# Reshaping an antibody Fv against a DUF6894 protein

A phenylalanine sits on a strand of the target, a DUF6894 domain-containing protein from Rhizobiaceae, in a site that mixes hydrophobic side chains with the many acidic residues of a helix and nearby loops. Our binder is an antibody Fv. Nothing here is measured: every structure and outcome is a computed prediction.

Target sequence: MKRFYFHVRTTEGLEADYDGIAFAGIEAAQADAKASLFEMMADDLSAGRQTKYLGINITDSLGTILAVVDATAAIERLPKGS

Starting Fv: VH: QVQLQESGPGLVKPSQTLSLTCSFSGFSLSYPTVGVGWIRQPSGKGLEWLAHIFGDDDKSYNPSLKSRLTISKDTSKNQVSLKITSVTAADTAVYFCARDNRLKSAFLSWGQGTLVTVSS VL: DIQMTQSTSSLSASVGDRVTITCRASQSVDRRLNWYQQKPGKAVKLLIYWASILQSGVPSRFSGSGSGTDYTLTISSLQQEDFATYFCQQGVSRLYTFGQGTKLEIK

Co-folded model of the target and the binder:
Amino acid sequence: MKRFYFHVRTTEGLEADYDGIAFAGIEAAQADAKASLFEMMADDLSAGRQTKYLGINITDSLGTILAVVDATAAIERLPKGS
Amino acid sequence: QVQLQESGPGLVKPSQTLSLTCSFSGFSLSYPTVGVGWIRQPSGKGLEWLAHIFGDDDKSYNPSLKSRLTISKDTSKNQVSLKITSVTAADTAVYFCARDNRLKSAFLSWGQGTLVTVSS
Amino acid sequence: DIQMTQSTSSLSASVGDRVTITCRASQSVDRRLNWYQQKPGKAVKLLIYWASILQSGVPSRFSGSGSGTDYTLTISSLQQEDFATYFCQQGVSRLYTFGQGTKLEIK
Repeated sequence: MKRFYFHVRTTEGLEADYDGIAFAGIEAAQADAKASLFEMMADDLSAGRQTKYLGINITDSLGTILAVVDATAAIERLPKGS
Repeated sequence: QVQLQESGPGLVKPSQTLSLTCSFSGFSLSYPTVGVGWIRQPSGKGLEWLAHIFGDDDKSYNPSLKSRLTISKDTSKNQVSLKITSVTAADTAVYFCARDNRLKSAFLSWGQGTLVTVSS
Repeated sequence: DIQMTQSTSSLSASVGDRVTITCRASQSVDRRLNWYQQKPGKAVKLLIYWASILQSGVPSRFSGSGSGTDYTLTISSLQQEDFATYFCQQGVSRLYTFGQGTKLEIK
């Protein structure tokens, strides 16, 4: 298990993650980041708002970027016609 | 629709164990960023966070109550349980469960609450 | 533990008033500060997260501001349905704490 930090990029800036989340590896962290971003965006879209979420930067404890998940990748999970 | 509902015994005698269940729908407790927490409110008083559990089974407890609290989940039943041992009158409160999000660090959706009275 | 203080326990106001509720943390919470509304007979409702971000479905008359240790919730023009108790909560640590609450009453 390794600790990954999910910093959320928004139209108003970066919201830092100070706690981190343990995953078996970067692939599991990326999958969870996509699901989390989708959930946060879906709340906005169901309320008729433009989403403020742009993506998630996944880092180690030193802030080194290990992966980036963009809102476009999360949007591909939205059902058509809903 | 996200929904959460608390169930509990209503009345518990001092020194017994209080067991609470949160049954929920409209979300999955399988992601490390998604959680369920417990909050209580004594009559006429404020809100007190008790515990939360996330989809990866990561748990945290209120430090002042930690020795008496146990939180657990049953993902297949969409349930989260809280036990409070050795109850006293000070544990009389309305108990809420709520959907937690680790990134917002907030309770997004709350149940209506269930009253638990500790009385001999 | 991070203590959250709402110095005003009760506040009286009239419909149409601008209302400000304050919350102070015992140490910096770095904008990990949330606001909730509680009405009798209703589920508690999240209003604001990350100090200033409006939760989905919350009217735009609600806003939040602040940084470090000092935070405010503002209602720009009070409506009848806004009479309730308001709580702040810190989420900078996994050990969440709430303020004591501020009850907003009809003047």

Binder residues carry H: or L: for the heavy or light chain, and target residues have no prefix. Numbering runs sequentially along each chain. Each round is made from, and compared with, the best design so far, called the working design.

## Round 1: H:T33S

Introduced into this binder, H:T33S is a predicted improvement for binding. The CDR-H1 threonine lies against F6, D32 and S36 and hydrogen-bonds to S36. Serine instead hydrogen-bonds to D32 through both side chain and backbone. Losing the methyl may let the loop settle more comfortably against the helix. The mutation is kept.

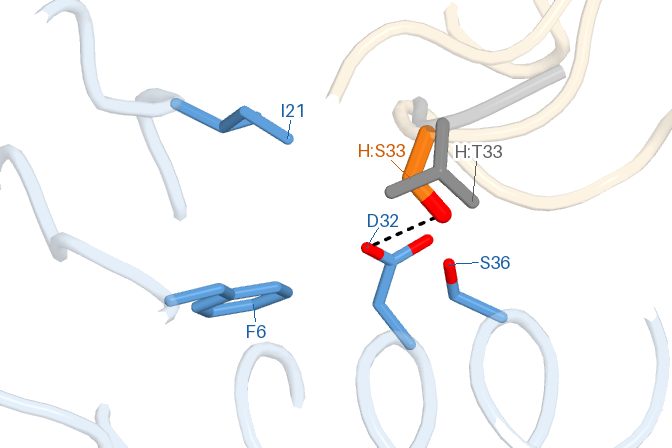
H:T33S beside F6, I21, D32 and S36, with the old side chain gray, the new one orange and target residues blue. In every panel, a dashed line is a polar contact in that particular model; the text goes by what most predictions agree on, which may be fewer bonds.

## Round 2: H:V34Y

Relative to the working design, H:V34Y leaves the modelled association about the same. Valine touches E39, while tyrosine also reaches A35 and hydrogen-bonds to its backbone. Salt bridges appear from L:R31 to E15 and from L:R94 to D19. The added contacts bring no evident benefit, and valine stays.

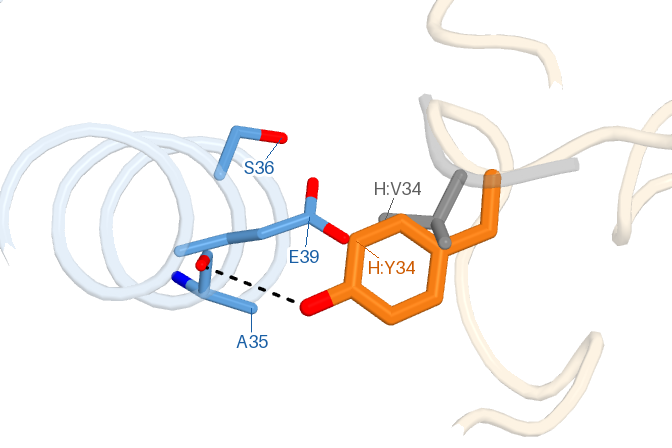
H:V34Y with A35, S36 and E39.

## Round 3: H:P32L/H:V34A

H:P32L/H:V34A is expected to lower affinity sharply. The proline rests on I21, F23 and D32, and the valine on E39. The variant cannot be placed reliably on the target, so there are no new contacts to interpret and neither mutation can be singled out. The pair is dropped.

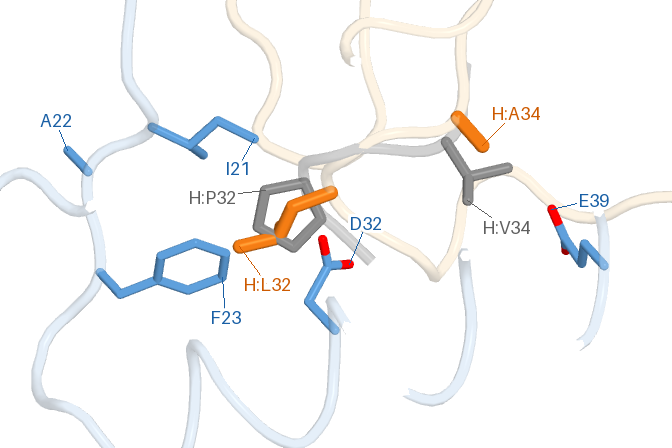
H:P32L/H:V34A with I21, F23, D32 and E39.

## Round 4: H:P32F

Applied to this binder, H:P32F is predicted to be highly detrimental to binding. Phenylalanine looks a reasonable partner for the proline's neighbours I21 and F23, but no trustworthy pose emerges. Perhaps the loop, with its present sequence, needs proline's rigidity or cannot accommodate the larger ring. The working design is unchanged.

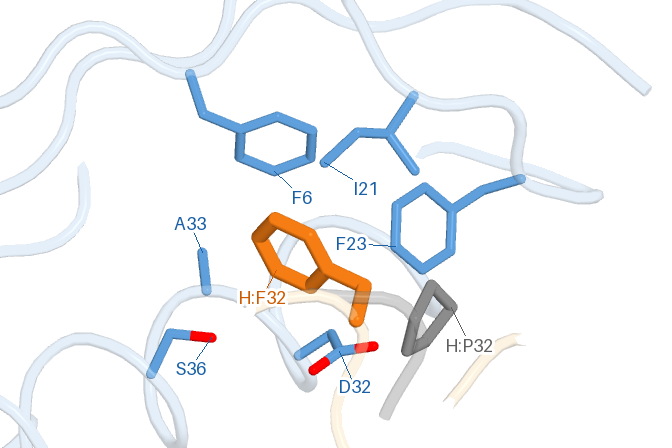
H:P32F with F6, I21, F23 and D32.

## Round 5: H:Y31F

Given H:Y31F, we would expect diminished binding. Both rings lie along the helix at A31, D32 and A35, so the contacts do not explain why removing the hydroxyl has a cost. Tyrosine stays.

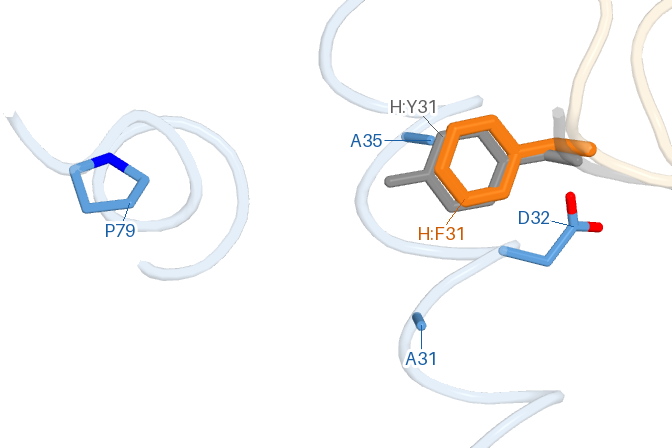
H:Y31F with A31, D32 and A35.

## Round 6: H:Y31V/H:V34K/L:R32W/L:I53A

Introduced together, H:Y31V/H:V34K/L:R32W/L:I53A are a large predicted setback for binding. In the working design, H:Y31 and H:V34 contact the helix, L:R32 grazes A16 and Y18, and L:I53 leans on E15. The variant's placement is too uncertain to say which change does the damage, and none is kept.

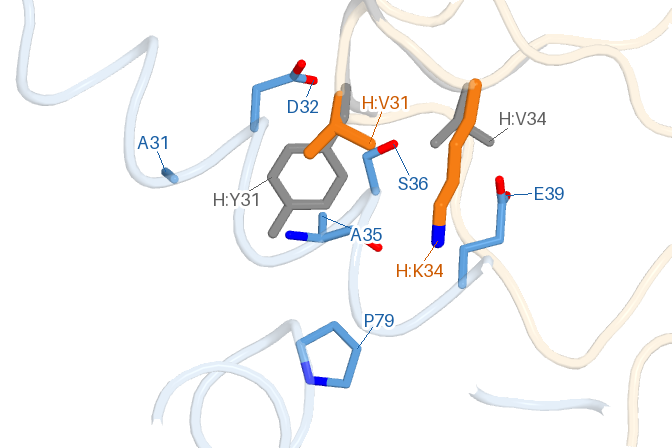
H:Y31V/H:V34K laid onto the earlier design's pose, with A31, D32, A35 and E39.

## Round 7: L:S56N

Relative to the working design, L:S56N weakens the modelled association. This CDR-L2 serine hydrogen-bonds to D44, whereas asparagine lies against D43 and bonds to its backbone. Trading a charged partner for a backbone one may be unfavourable, even though L:I53 gains contact with K52 and L:R94 pairs with D19. Serine stays.

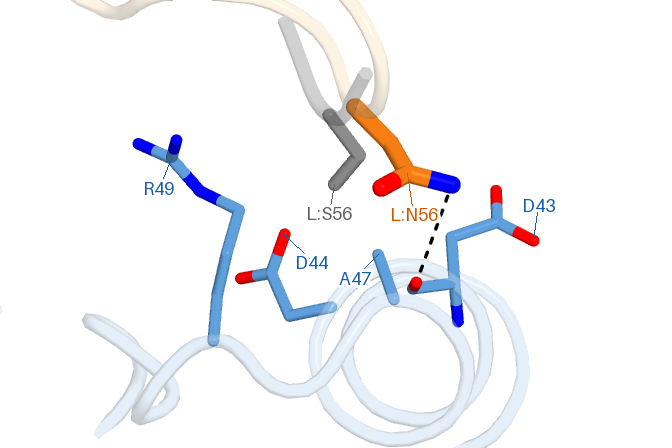
L:S56N with D43, D44, A47 and R49, the old binder laid onto the new pose.

## Round 8: H:Y31F/H:P32F/H:V34Y/L:I53S

H:Y31F/H:P32F/H:V34Y/L:I53S is expected to raise affinity. H:F31 keeps D32 and A35 but loses A31. H:F32 takes over the proline's contact with I21 and F23, and its backbone hydrogen-bonds to D32. H:Y34 adds a hydrogen bond to E39, which valine only touched. L:S53 exchanges contact with E15 for a hydrogen bond to K52. Elsewhere, L:R31 pairs with E15, and H:R102 comes near the like-charged R3.

Individually, the heavy-chain mutations were predicted to be harmful or neutral. They may reshape CDR-H1 cooperatively, or L:I53S may contribute much of the gain, but nothing isolates the cause. All four enter the working design.

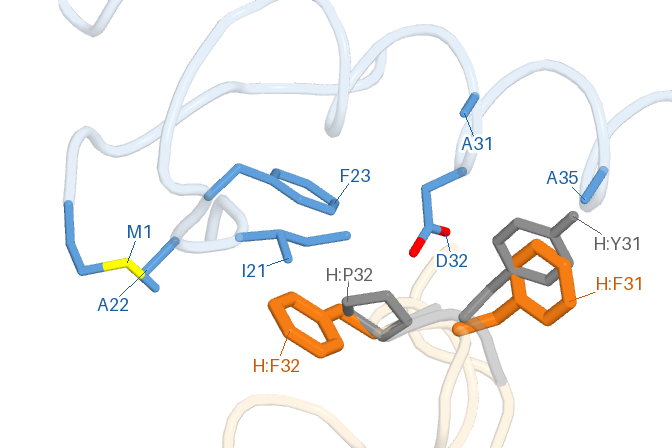
H:Y31F/H:P32F with I21, F23, D32 and A35.

## Round 9: H:V36I/H:D56N

Applied to this binder, H:V36I/H:D56N is predicted to benefit binding. Neither side chain at H:36 makes steady target contact. In CDR-H2, the aspartate only skims I21 and A22, while asparagine sits against I21 and hydrogen-bonds to the A22 backbone. A neutral amide plausibly suits this strand better than a carboxylate.

H:F54 also meets I21, H:N101 bonds to E39, and H:R102 leaves R3 for a salt bridge with D17. Contacts from H:S33 to S36 and packing of L:D30 against Y18 are lost. An indirect contribution from H:V36I remains possible, and both mutations are kept.

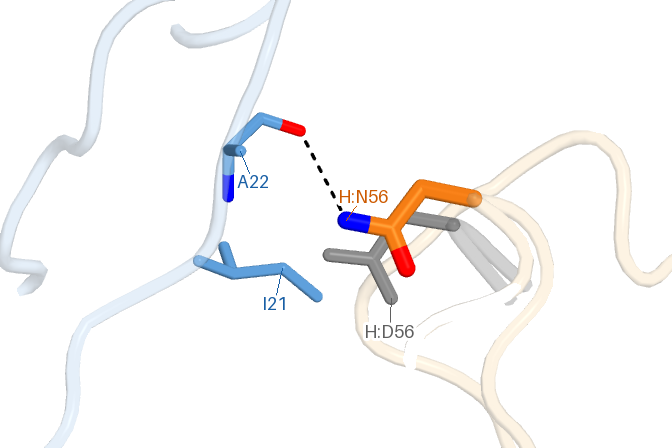
H:D56N with I21 and A22.

## Round 10: H:F31L

Given H:F31L, binding is expected to improve. Phenylalanine touches D32 and A35, and leucine only A35. L:Y49 gains contact with K52, but hydrogen bonds from H:S33 to D32 and from H:Y34 to E39 disappear. The contacts do not readily explain the gain, though a smaller side chain may fit the helix more easily. Leucine is carried forward.

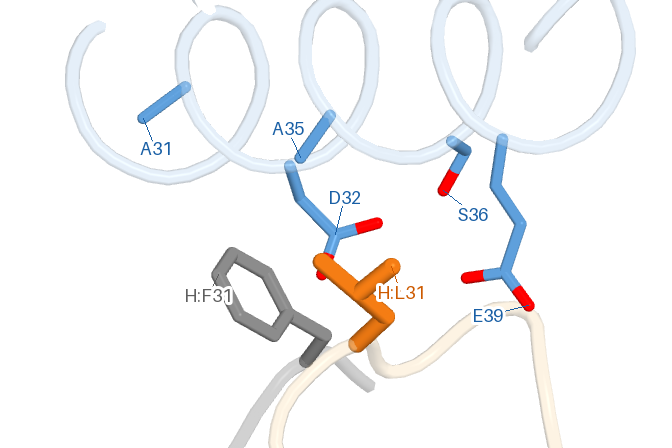
H:F31L with A31, D32, A35 and S36.

## Round 11: H:S60Y

Introduced into this binder, H:S60Y is a neutral change for predicted binding. Serine has no steady partner, whereas tyrosine hydrogen-bonds to R3, and H:S33 regains bonds to D32 and S36. Meanwhile H:F54 and H:N56 come off I21, and H:R102 loses D17. The gains and losses may cancel, and serine stays.

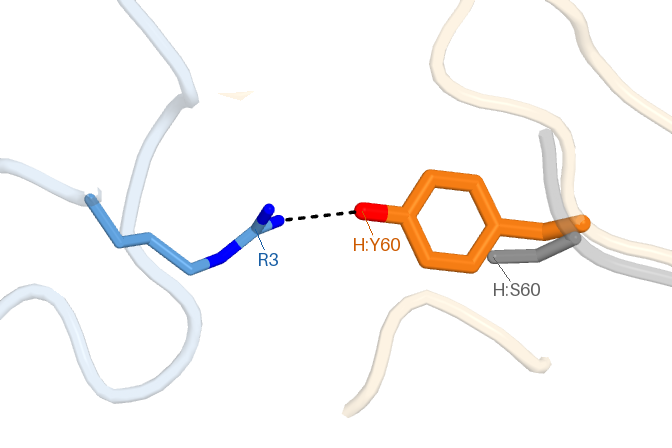
H:S60Y with R3.

## Round 12: H:L31F/H:F32K/H:Y34E/H:N56D

Relative to the working design, H:L31F/H:F32K/H:Y34E/H:N56D greatly weakens the modelled association. H:F31 regains D32. H:K32 still reaches I21 and F23 and adds a bond to the A22 backbone, but brings a charge to a hydrophobic patch. H:E34 loses the tyrosine's contact with S36 and E39, plausibly through repulsion by E39, and H:D56 gives up the asparagine's hold on I21 and A22. The salt bridge from H:R102 to D17 also goes. The blame cannot be apportioned, and the set is dropped.

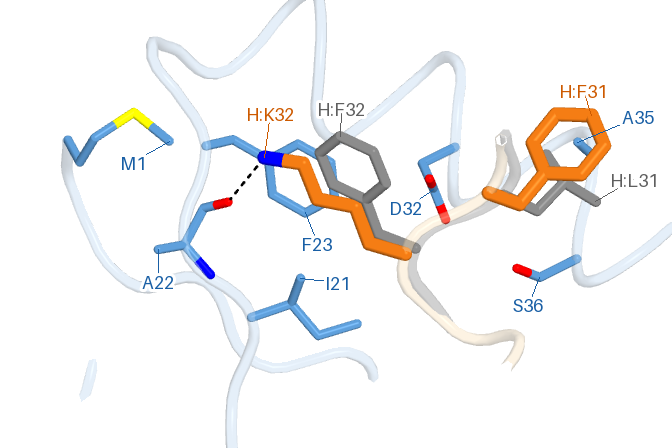
H:L31F/H:F32K with I21, A22, F23, D32 and A35.

## Round 13: H:S30I/H:L31F

H:S30I/H:L31F is expected to lower affinity. The serine brushes D32, while isoleucine finds no steady partner. Phenylalanine adds D32 to leucine's A35 contact, and H:S33 bonds to D32 again, but L:Y49 loses K52. This largely reverses round 10 and agrees with a preference for leucine, although H:S30I may share the cost. Neither is kept.

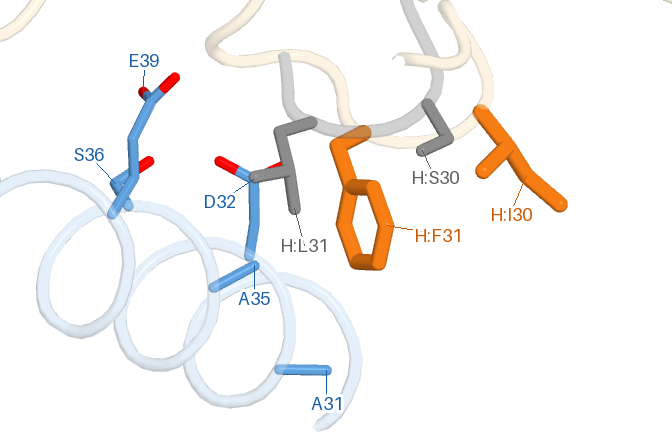
H:S30I/H:L31F with A31, D32 and A35.

## Round 14: H:L103G/L:S56G

Applied to this binder, H:L103G/L:S56G is predicted to be severely detrimental to binding. The CDR-H3 leucine nestles against F6, V8 and M40, and glycine leaves only glancing contact with V8, S36 and M40. L:56 is at the fringe of the interface both before and after. Lost hydrophobic packing is the likelier cause, though the mutations are not separated and either glycine could loosen its loop. Both are discarded.

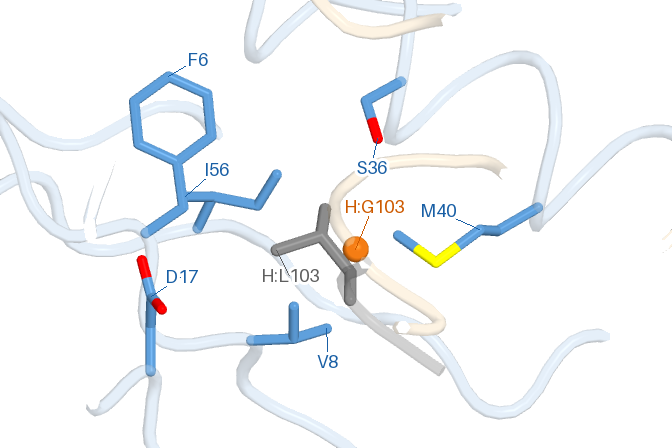
H:L103G with F6, V8, S36 and M40.

## Round 15: H:R102G/L:L54F

Given H:R102G/L:L54F, we would expect weaker binding. Glycine removes the arginine's salt bridge with D17 and its contact with G20 and I21, and H:F32, H:F54 and H:N56 all lose I21 too. The arginine may therefore help seat the neighbouring loops on this strand. However, L:F54 also loses the leucine's backbone hydrogen bond to R49, so either mutation could matter. The working design stands.

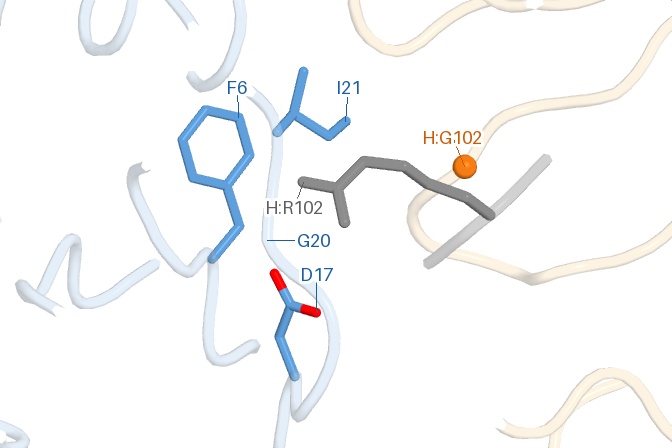
H:R102G with F6, D17, G20 and I21.

## Round 16: H:Y34L/L:S52Y

Introduced into this binder, H:Y34L/L:S52Y is a large predicted setback for binding. Leucine keeps the tyrosine's contact with E39 but loses S36. L:S52 only grazes E12, and its replacement has no steady contact. CDR-H2 also lets go, with H:F54 and H:N56 leaving I21 and H:N56 losing its bond to A22. In this version of CDR-H1, tyrosine may help position the heavy chain, though L:S52Y cannot be excluded as a cause. The pair is dropped.

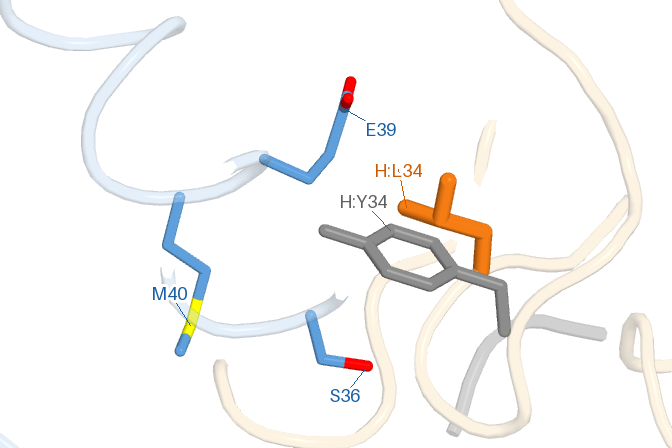
H:Y34L with S36, E39 and M40.

## The final design

The best design overall comes from round 10 and is predicted to bind far better than the start, with a confidently modelled interface. It carries H:Y31L/H:P32F/H:T33S/H:V34Y/H:V36I/H:D56N/L:I53S.

Final Fv: VH: QVQLQESGPGLVKPSQTLSLTCSFSGFSLSLFSYGIGWIRQPSGKGLEWLAHIFGNDDKSYNPSLKSRLTISKDTSKNQVSLKITSVTAADTAVYFCARDNRLKSAFLSWGQGTLVTVSS VL: DIQMTQSTSSLSASVGDRVTITCRASQSVDRRLNWYQQKPGKAVKLLIYWASSLQSGVPSRFSGSGSGTDYTLTISSLQQEDFATYFCQQGVSRLYTFGQGTKLEIK

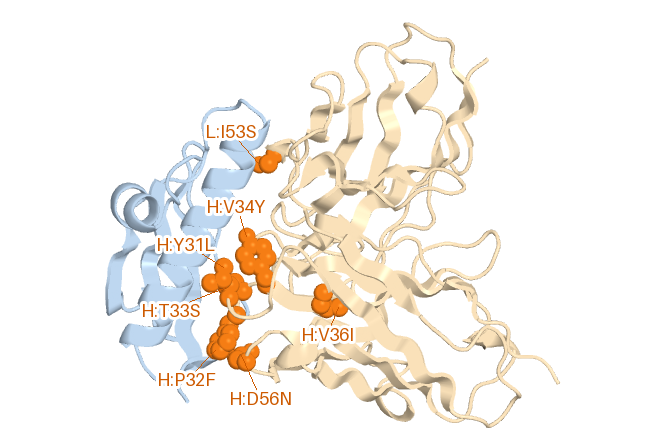
The final complex, with the target pale blue, the binder pale orange and side chains that differ from the start as orange spheres.

## What this target wants

The predictions favor hydrophobic cover for the target's nonpolar patches: leucine at H:103 against F6, V8 and M40, and phenylalanines at H:32 and H:54 around I21, with a neutral amide at H:56 bonding to the adjacent backbone. Along the helix, they favor leucine over phenylalanine at H:31, serine over threonine at H:33, and tyrosine at H:34. CDR-H1 is best treated as a unit, since the aromatics at H:32 and H:34 appear in an improved design only in combination with other changes.

Around this core, the favored design meets the acidic surface with basic side chains: H:R99 with E39, H:R102 with D17, H:K104 with D43 and L:R94 with D19, while H:D58 pairs with R3. The light chain adds hydrogen bonds to target loops, including L:D30 to Y18, L:Y49 to Y53 and L:S53 to K52.

The predictions disfavor asparagine at L:56 and, on evidence from combined mutations only, glycine at H:102 or H:103, charge at H:32 or H:34, and alanine or leucine at H:34. Extra contacts alone are a poor guide, since several variants add them without any predicted gain in binding.